Engineer: Which surface of the target does this antibody Fv cover? The target is the hydrogenase expression/formation protein HypC, from Alphaproteobacteria.

Target: MCMGIPMKVREVGFGYAVCDDRGAERIIDTMLVGEVKQDDWLLVFIDAAREVIAEEDALKIRDALKAVQLAMIGDGNLDHLFADLTNVAPAQSDK

Starting design: VH: QVQLQQPGAELVKPGASVKLSCKASGYIFITYYMNWVKQRPGQGLEWIGNIAPRNGRTNYNEKFKRKATLTVDTSSSTAYMQLSSLTSDDSAVYYCVRFDLLRSGRSYWGQGTLVTVSA VL: DIVMTQAAPSVSVTPGESVSISCRSSKSLVISVGEIMLYWFLQRPGQSPQLLIYRGSNRVSGVPDRFSGSGSGTAFTLRISRVEAEDVGVYYCLQGAQTPPTFGAGTKLELK

Predicted structure:
């Protein structure tokens, strides 16, 4: 099961965007989302954007993904993770 | 199998409008943009614009913004292009096209509709 | 808009020999991740265009390996080796680096 990854748009072309994926640039299919602009945030599933999301929501999702990753590897930073888990963003509203 | 079905020809008078159809089958219509391309003899190919069938959102080449209007009917999996205020410069073959150029390297073209603008 | 130039309106080739078709763009088609947003289409007589090469040098599934795309930046070449009668038609390059995507004027391949 693949979670959506928030990515920031750096470059836009015909049917694609080049996005920042956690420090690496990736080419993302934009066929399912509407107009995409530089600096938009996209919720990316595998290689395709599913949704344009607000930056605030993108950052919350990114933090939640980091917390899950740290918990999975048994990092000694568990006290920090407990604080983060209690502040995980609420479920996003449907359109 | 993906198919885009277009009528073969339209004969129209200057100053009139025409609405060209493109019926899609063999795939989920709302998951891909439908593109329209103009081909005049000796002038090559020009992208007119596209439409997202899911929400009706359009993107137009500036050259065609006042000439073409793109719509869809999702219940019949049909895309439409209306050309207005026809002149002889509008005489051409018009294709609907589904591009999948990023990952799979595919394009699916209709057979094209020949529009002839003649008094 | 990016202008695509195919300087040769036609080329002639003897069946079984090789030919190259050139395309140039007014701006680089190499995007920031290194991909080349250049495409080659063939339109055979009486048919709709068909895609042969995508993103610079990738052959579409089912396209014979005697077709190859090369080039980078603003200069691109489609090479066709061992030309056959079915290769006759007009070849167009297309850029997808910017909207609107734009085509070259085409190069007609003829047999001698």
């Amino acid at each position: 099961m693949c979670m959506g990854i928030p990515m920031k748009v750096r470059e836009v072309g015909f049917g694609y965007a080049v996005c920042d994926d956690r420090g690496a640039e990736r080419i993302i299919d934009t066929m399912l989302v509407g107009e995409v602009k530089q600096d938009d945030w996209l919720l990316v599933f595998i290689d395709a954007a599913r949704e344009v999301i607000a930056e605030e929501d993108a950052l919350k999702i990114r933090d939640a993904l980091k917390a899950v990753q740290l918990a999975m590897i048994g990092d000694g930073n568990l006290d920090h993770l407990f604080a983060d888990l209690t502040n995980v963003a609420p479920a996003q509203s449907d359109k | 199998q993906v198919q885009l079905q277009q009528p073969g020809a339209e004969l129209v008078k200057p100053g009139a409008s025409v609405k060209l159809s493109c019926k899609a089958s063999g795939y989920i219509f709302i998951t891909y943009y439908m593109n329209w391309v103009k081909q005049r003899p000796g002038q090559g190919l020009e992208w007119i614009g596209n439409i997202a069938p899911r929400n009706g959102r359009t993107n137009y080449n500036e050259k065609f913004k006042r000439k073409a209007t793109l719509t869809v009917d999702t219940s019949s999996s049909t895309a439409y292009m209306q050309l207005s205020s026809l002149t002889s410069d509008d005489s051409a073959v018009y294709y609907c096209v589904r591009f999948d150029l990023l990952r799979s390297g595919r394009s699916y073209w209709g057979q094209g509709t020949l529009v002839t603008v003649s008094a | 808009d990016i202008v695509m130039t195919q300087a040769a309106p036609s080329v002639s080739v003897t069946p079984g020999e090789s030919v190259s078709i050139s395309c140039r763009s007014s701006k680089s088609l190499v995007i920031s991740v290194g991909e080349i947003m250049l495409y080659w289409f063939l339109q055979r007589p009486g048919q709709s265009p068909q895609l042969l090469i995508y993103r610079g040098s990738n052959r579409v599934s089912g396209v014979p390996d005697r077709f190859s795309g090369s080039g980078s930046g603003t200069a691109f070449t489609l090479r066709i080796s061992r030309v056959e009668a079915e290769d006759v038609g007009v070849y167009y390059c297309l850029q997808g680096a910017q909207t609107p995507p734009t085509f070259g004027a085409g190069t007609k391949l003829e047999l001698k």

Analyst: It covers strands and loops where hydrophobic side chains lie among acidic ones. Numbering runs sequentially along each chain. Heavy Trp47, Phe99 and Leu101 and light Pro101 gather around target Phe14. Light CDR-L1 lies across target Glu11, Tyr16 and Ile27, while heavy CDR-H1 meets target Met31. All structures here are predicted, and every change in binding is computed from them rather than measured.

Engineer: Take heavy R57Q/light G96D. Heavy Arg57 grazes target Glu35, and light Gly96 forms a backbone hydrogen bond with target Phe14.

Analyst: Predicted binding is about the same, so the starting design stays. Light Asp96 keeps the bond and rests against Phe14, and heavy Gln57 remains peripheral. Heavy Leu102 and light Ala97 lose contacts with target Tyr16, possibly offsetting the added packing.

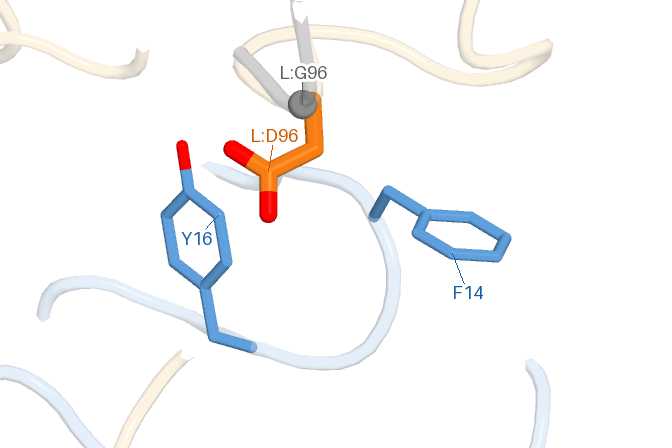
Light G96D beside target Phe14 and Tyr16, with the old side chain gray, the new one orange and target residues blue. These views use one predicted model apiece and draw its polar contacts as dashes; the discussion ignores those that don't recur across predictions.

Engineer: What about heavy L102F/light S32V? Heavy Leu102, in CDR-H3, lies against target Tyr16, Ile27 and Asp29. Light Ser32 hydrogen-bonds to target Glu11 through backbone and side chain.

Analyst: That is a predicted loss. Heavy Phe102 holds only Ile27, and light Val32 trades the Glu11 bonds for contact with target Val18. Valine has no hydroxyl to offer a carboxylate, though either mutation could be responsible.

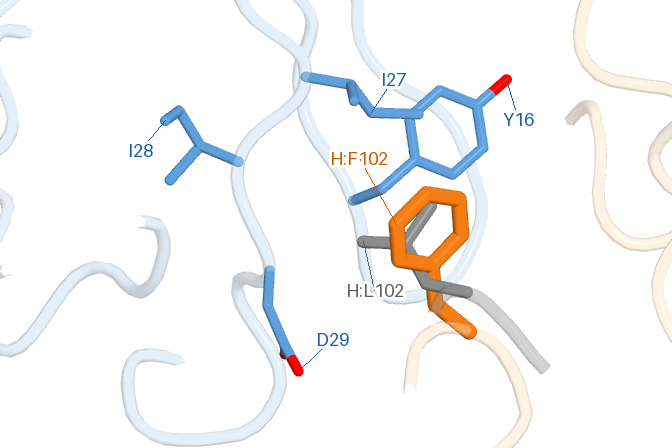
Heavy L102F near target Tyr16, Ile27 and Asp29.

Engineer: And heavy T31V/L102V? Thr31 only brushes target Leu32, and Leu102 has the contacts just described.

Analyst: The modelled interaction hardly changes. Heavy Val31 settles against Leu32, and Val102 keeps target Tyr16 and Ile27 while releasing Asp29. A smaller aliphatic side chain seems to preserve the useful hydrophobic contact.

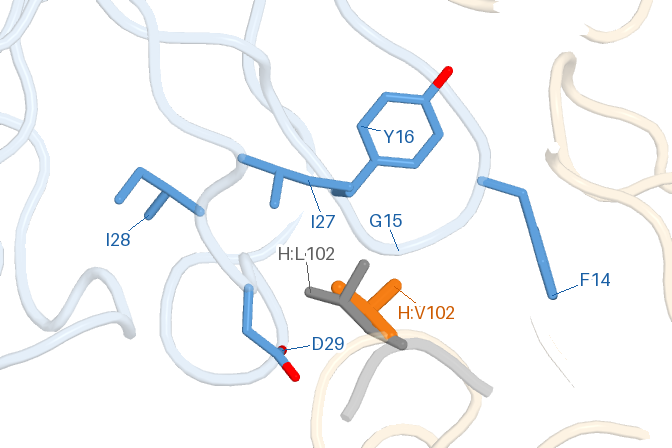
Heavy L102V beside target Tyr16, Ile27 and Asp29.

Engineer: How does light S32N/V33R fare? Ser32 bonds to target Glu11, and Val33 sits against target Val18, Glu25 and Ile27.

Analyst: Predicted binding is weaker, and the design has no reliable pose to read contacts from. Arginine might complement Glu25, but it may suit the hydrophobic neighbours poorly.

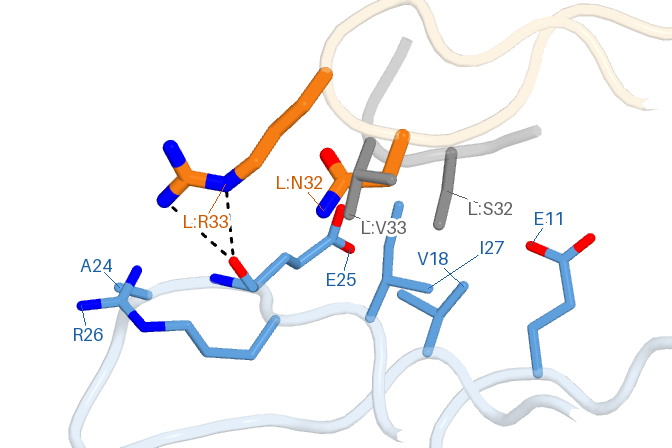
Light S32N/V33R with target Glu11, Val18, Glu25 and Ile27.

Engineer: Consider light I31F/G96L. Ile31 touches the ring of target Tyr16, and Gly96 bonds to the backbone of target Phe14.

Analyst: The modelled interaction gets much weaker. The binder cannot be placed with confidence, so crowding by the larger side chains is only a guess.

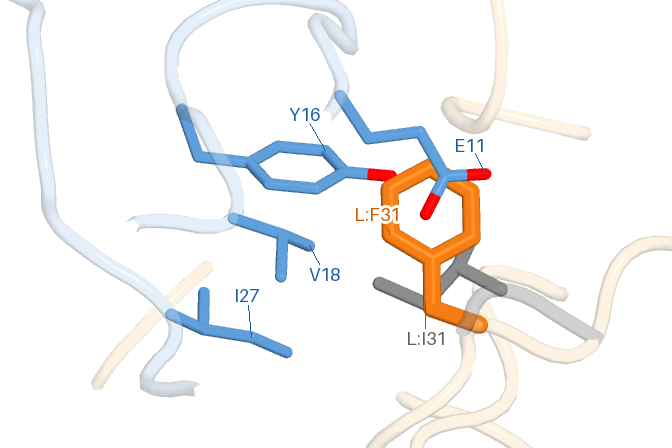
Light I31F near target Glu11, Tyr16, Val18 and Ile27.

Engineer: What happens with light S32L/G96W, at the residues bonded to target Glu11 and Phe14?

Analyst: There is a large predicted loss, again with an uncertain pose. Leucine removes a hydroxyl, and tryptophan adds a big ring where the backbones meet closely. Either could plausibly disturb the fit.

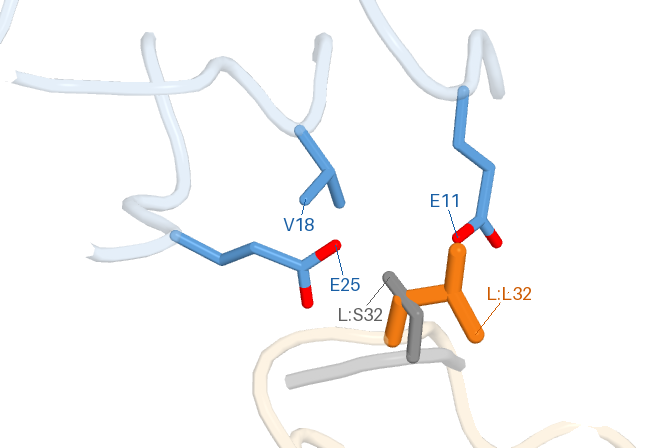
Light S32L, laid onto the earlier design's pose, near target Glu11, Val18 and Glu25.

Engineer: Take heavy N35S/light S32G. Heavy Asn35 skims target Phe14, and light Ser32 is the partner of target Glu11.

Analyst: Predicted binding stays about level, so the starting design remains the running best. Light Gly32 keeps the backbone bond to Glu11, suggesting that the hydroxyl is dispensable if the residue stays small. Heavy Ser35 still skims Phe14. Light Val33 gains contact with target Arg26, while light Gly96 loses its Phe14 bond.

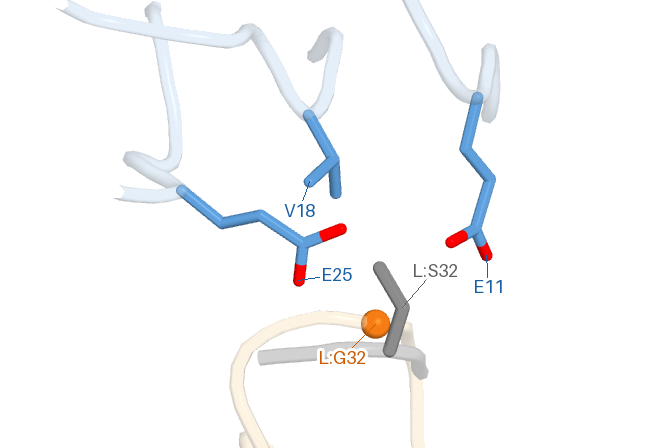
Light S32G beside target Glu11, Val18 and Glu25.

Engineer: And light I31M/S32K, replacing the contact with target Tyr16 and the bonds to target Glu11?

Analyst: The modelled interaction gets weaker. Light Met31 reaches Tyr16 and Glu11, but Lys32 only grazes target Arg10, Glu11 and Glu25. The lysine forms no salt bridge despite the nearby acids, so the lost hydrogen bonds probably go uncompensated.

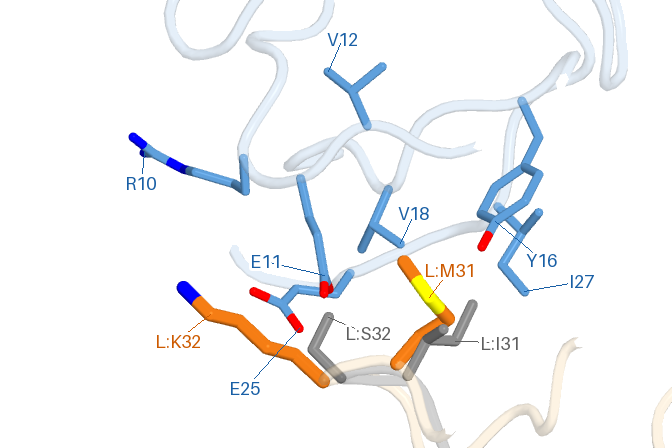
Light I31M/S32K among target Arg10, Glu11, Tyr16 and Glu25.

Engineer: What about heavy R103Y/light M37N? Heavy Arg103 lies against target Asp47, and light Met37 against target Tyr16.

Analyst: Predicted binding is far weaker, with no dependable pose. The pair removes a positive charge near an acid and a hydrophobic contact with a ring, but their effects cannot be separated.

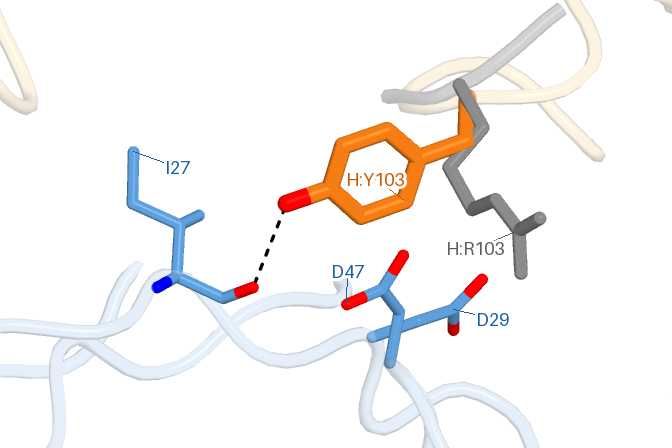
Heavy R103Y near target Ile27, Asp29 and Asp47.

Engineer: Consider heavy R103Q/light G96A, at the residues meeting target Asp47 and Phe14.

Analyst: There is no clear predicted change. Heavy Gln103 makes only glancing contact with Asp47, so the charge seems inessential. Light Ala96 keeps the backbone bond and adds packing against Phe14, suggesting room for a small side chain.

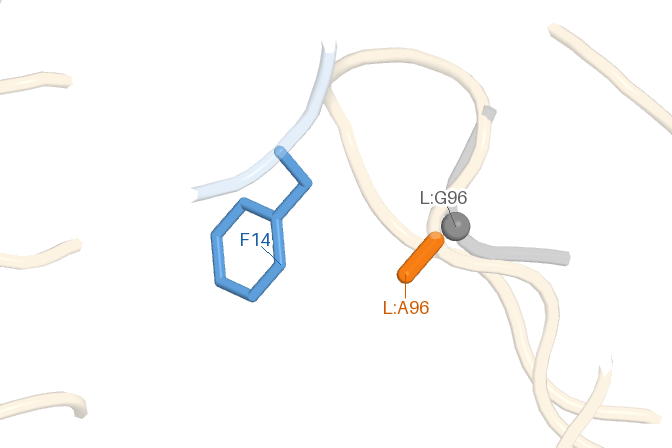
Light G96A beside target Phe14.

Engineer: How does heavy Y33I/R57K do? Tyr33 rests on target Met31 and bonds to the backbone of target Val33. Arg57, in CDR-H2, grazes target Glu35.

Analyst: It gives a predicted gain and becomes the running best. Heavy Ile33 fits against target Met31 and Gly34 and forms a backbone bond with Met31. Heavy Lys57 bonds to the backbone of Glu35, and heavy Asn59 gains a bond to that residue too. Removing the ring may let this target loop settle closer, though the mutations share the credit.

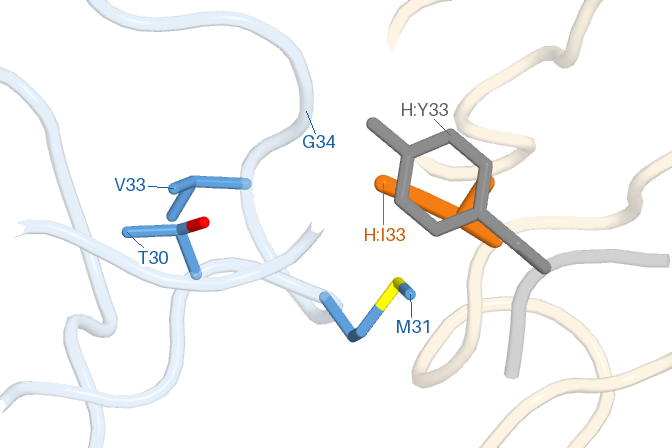
Heavy Y33I beside target Met31, Val33 and Gly34.

Engineer: On that design, what about heavy N59K/light I31H? Heavy Asn59 touches and bonds to target Glu35, and light Ile31 touches target Tyr16.

Analyst: Predicted binding is weaker. Heavy Lys59 forms a salt bridge with Glu35, and light His31 bonds to target Glu11 while contacting Tyr16 and Val18. However, light Ser32 loses its side-chain bond to Glu11, and light Val33 leaves Val18. The new contacts may merely displace better ones.

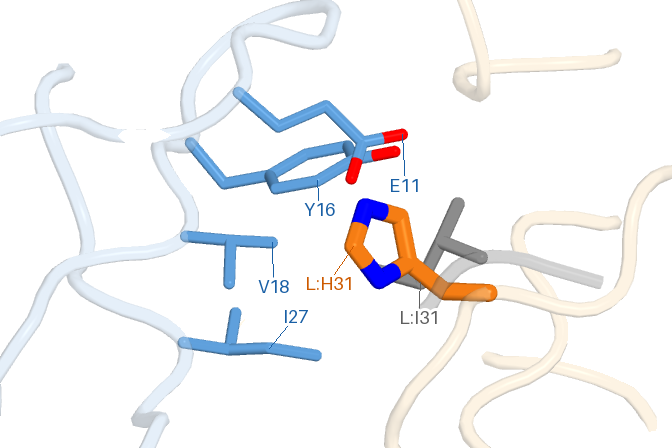
Light I31H among target Glu11, Tyr16, Val18 and Ile27.

Engineer: Take light T99S/P100T, in CDR-L3. Thr99 brushes target Gly13, Phe14 and Glu35, and Pro100 has no consistent target contact.

Analyst: The modelled interaction gets stronger, and both mutations join the running best. Light Ser99 hydrogen-bonds to Glu35, while Thr100 stays off the target. Heavy Arg54 now meets target Leu32, heavy Asn55 bonds to the backbone of target Val33, and light Gly96 takes over a target Tyr16 bond from light Ala97. Replacing proline may let the loop adjust.

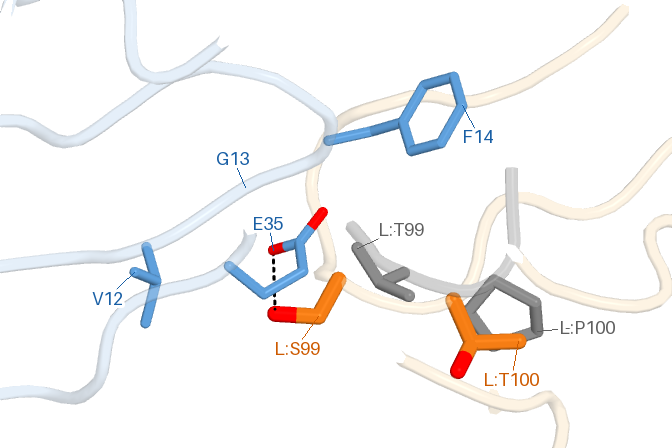
Light T99S/P100T near target Gly13, Phe14 and Glu35.

Engineer: And heavy L101G/L102H? Leu101 presses against target Phe14, and Leu102 spans target Tyr16, Ile27 and Asp29.

Analyst: The result is a predicted loss. Heavy Gly101 gives up Phe14, and His102 keeps Ile27 and Asp29 but loses Tyr16. The recent heavy Arg54 and Asn55 contacts disappear too. Both aromatic rings probably benefit from aliphatic cover.

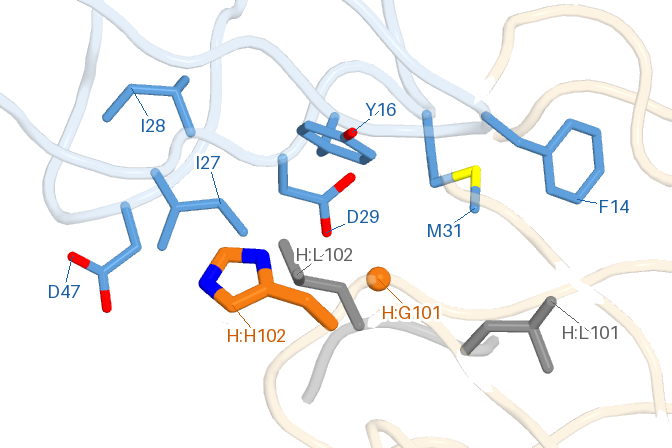
Heavy L101G/L102H near target Phe14, Tyr16, Ile27 and Asp29.

Engineer: What about heavy R54W/light M37L? Heavy Arg54 touches target Leu32, close to the like charge of target Arg50. Light Met37 touches target Tyr16.

Analyst: Predicted binding is much weaker, although heavy Trp54 covers target Leu32 and Val33, and light Leu37 keeps Tyr16. Heavy Asn55, heavy Lys57 and light Ser32 lose hydrogen bonds to the target. The bulky ring may shift CDR-H2, but both designs altering light Met37 show large predicted losses, so that change is also suspect.

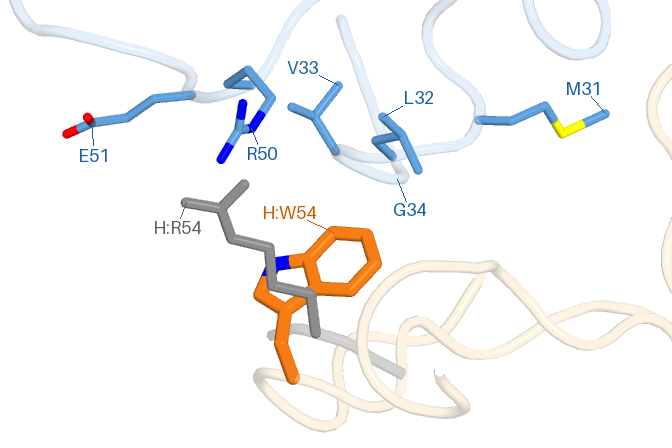
Heavy R54W near target Leu32, Val33, Arg50 and Glu51.

Engineer: Consider heavy I33L/light P101A. Heavy Ile33 contacts target Met31 and Gly34, with a backbone bond to Met31. Light Pro101 lies against target Phe14.

Analyst: That is a predicted gain, making this the running best. Heavy Leu33 keeps only the Met31 packing, and light Ala101 still meets Phe14, so the local contacts don't explain it. CDR-L1 may seat better, as light Ile31 gains target Glu11 and Ile27 and light Glu35 gains Ile27, although light Val33 leaves target Val18.

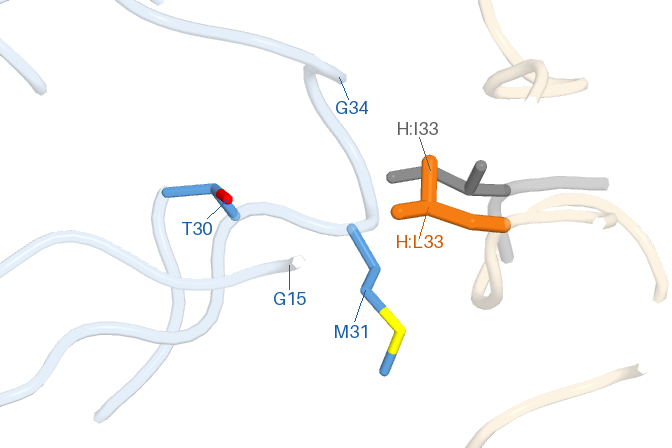
Heavy I33L beside target Met31 and Gly34.

Engineer: How about heavy L102G/light S99V? Heavy Leu102 covers target Tyr16, Ile27 and Asp29, and light Ser99 touches and bonds to target Glu35.

Analyst: The modelled interaction gets far weaker. Heavy Gly102 has no lasting contact, and light Val99 meets target Val12 and Gly13 instead of Glu35. Heavy Arg54 loses target Leu32 and a salt bridge with target Glu51, and heavy Asn55 loses its bond. Removing hydrophobic cover and a hydroxyl together probably loosens the wider interface.

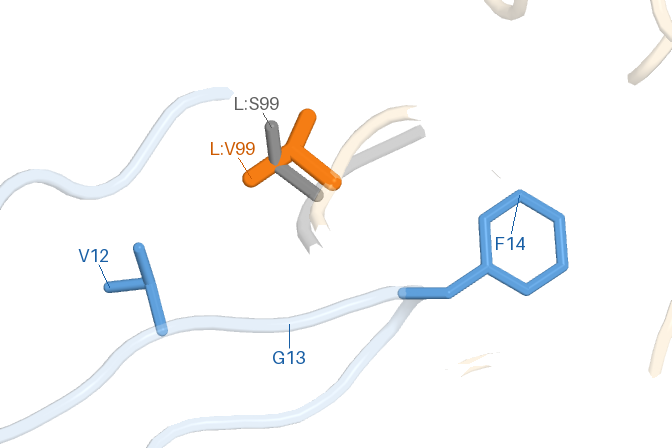
Light S99V near target Val12, Gly13 and Phe14, with the old binder laid onto the new pose.

Engineer: Which design comes out best overall?

Analyst: The one carrying heavy Y33L/R57K and light T99S/P100T/P101A. Its predicted binding is far stronger than the starting design's, and its interface is modelled with confidence.

Final design: VH: QVQLQQPGAELVKPGASVKLSCKASGYIFITYLMNWVKQRPGQGLEWIGNIAPRNGKTNYNEKFKRKATLTVDTSSSTAYMQLSSLTSDDSAVYYCVRFDLLRSGRSYWGQGTLVTVSA VL: DIVMTQAAPSVSVTPGESVSISCRSSKSLVISVGEIMLYWFLQRPGQSPQLLIYRGSNRVSGVPDRFSGSGSGTAFTLRISRVEAEDVGVYYCLQGAQSTATFGAGTKLELK

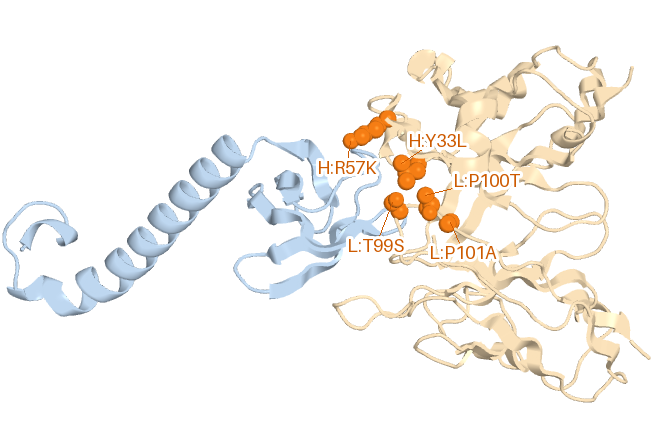
The whole final complex, with the target pale blue, the binder pale orange and side chains that differ from the start as orange spheres.

Engineer: What does this target want from a binder?

Analyst: The predictions favor hydrophobic cover bordered by hydrogen bonds, though paired mutations leave individual preferences uncertain. Target Phe14 takes heavy Trp47, Phe99 and Leu101 and light Ala101, with a small residue at light 96 bonding to its backbone. Target Tyr16 and Ile27 suit leucine or valine at heavy 102, alongside light Ile31, Val33 and Met37. Target Met31 suits an aliphatic side chain at heavy 33.

Around the edge, the predictions favor serine or glycine at light 32 for target Glu11, light Ser99 and heavy Lys57 for target Glu35, heavy Asn55 for the backbone of target Val33, and heavy Arg54 for target Glu51. They disfavor designs that enlarge light 32, put bulky side chains at light 96 or heavy 54, replace light Ile31 or Met37, strip the CDR-H3 leucines, or add a positive charge merely because an acid is nearby.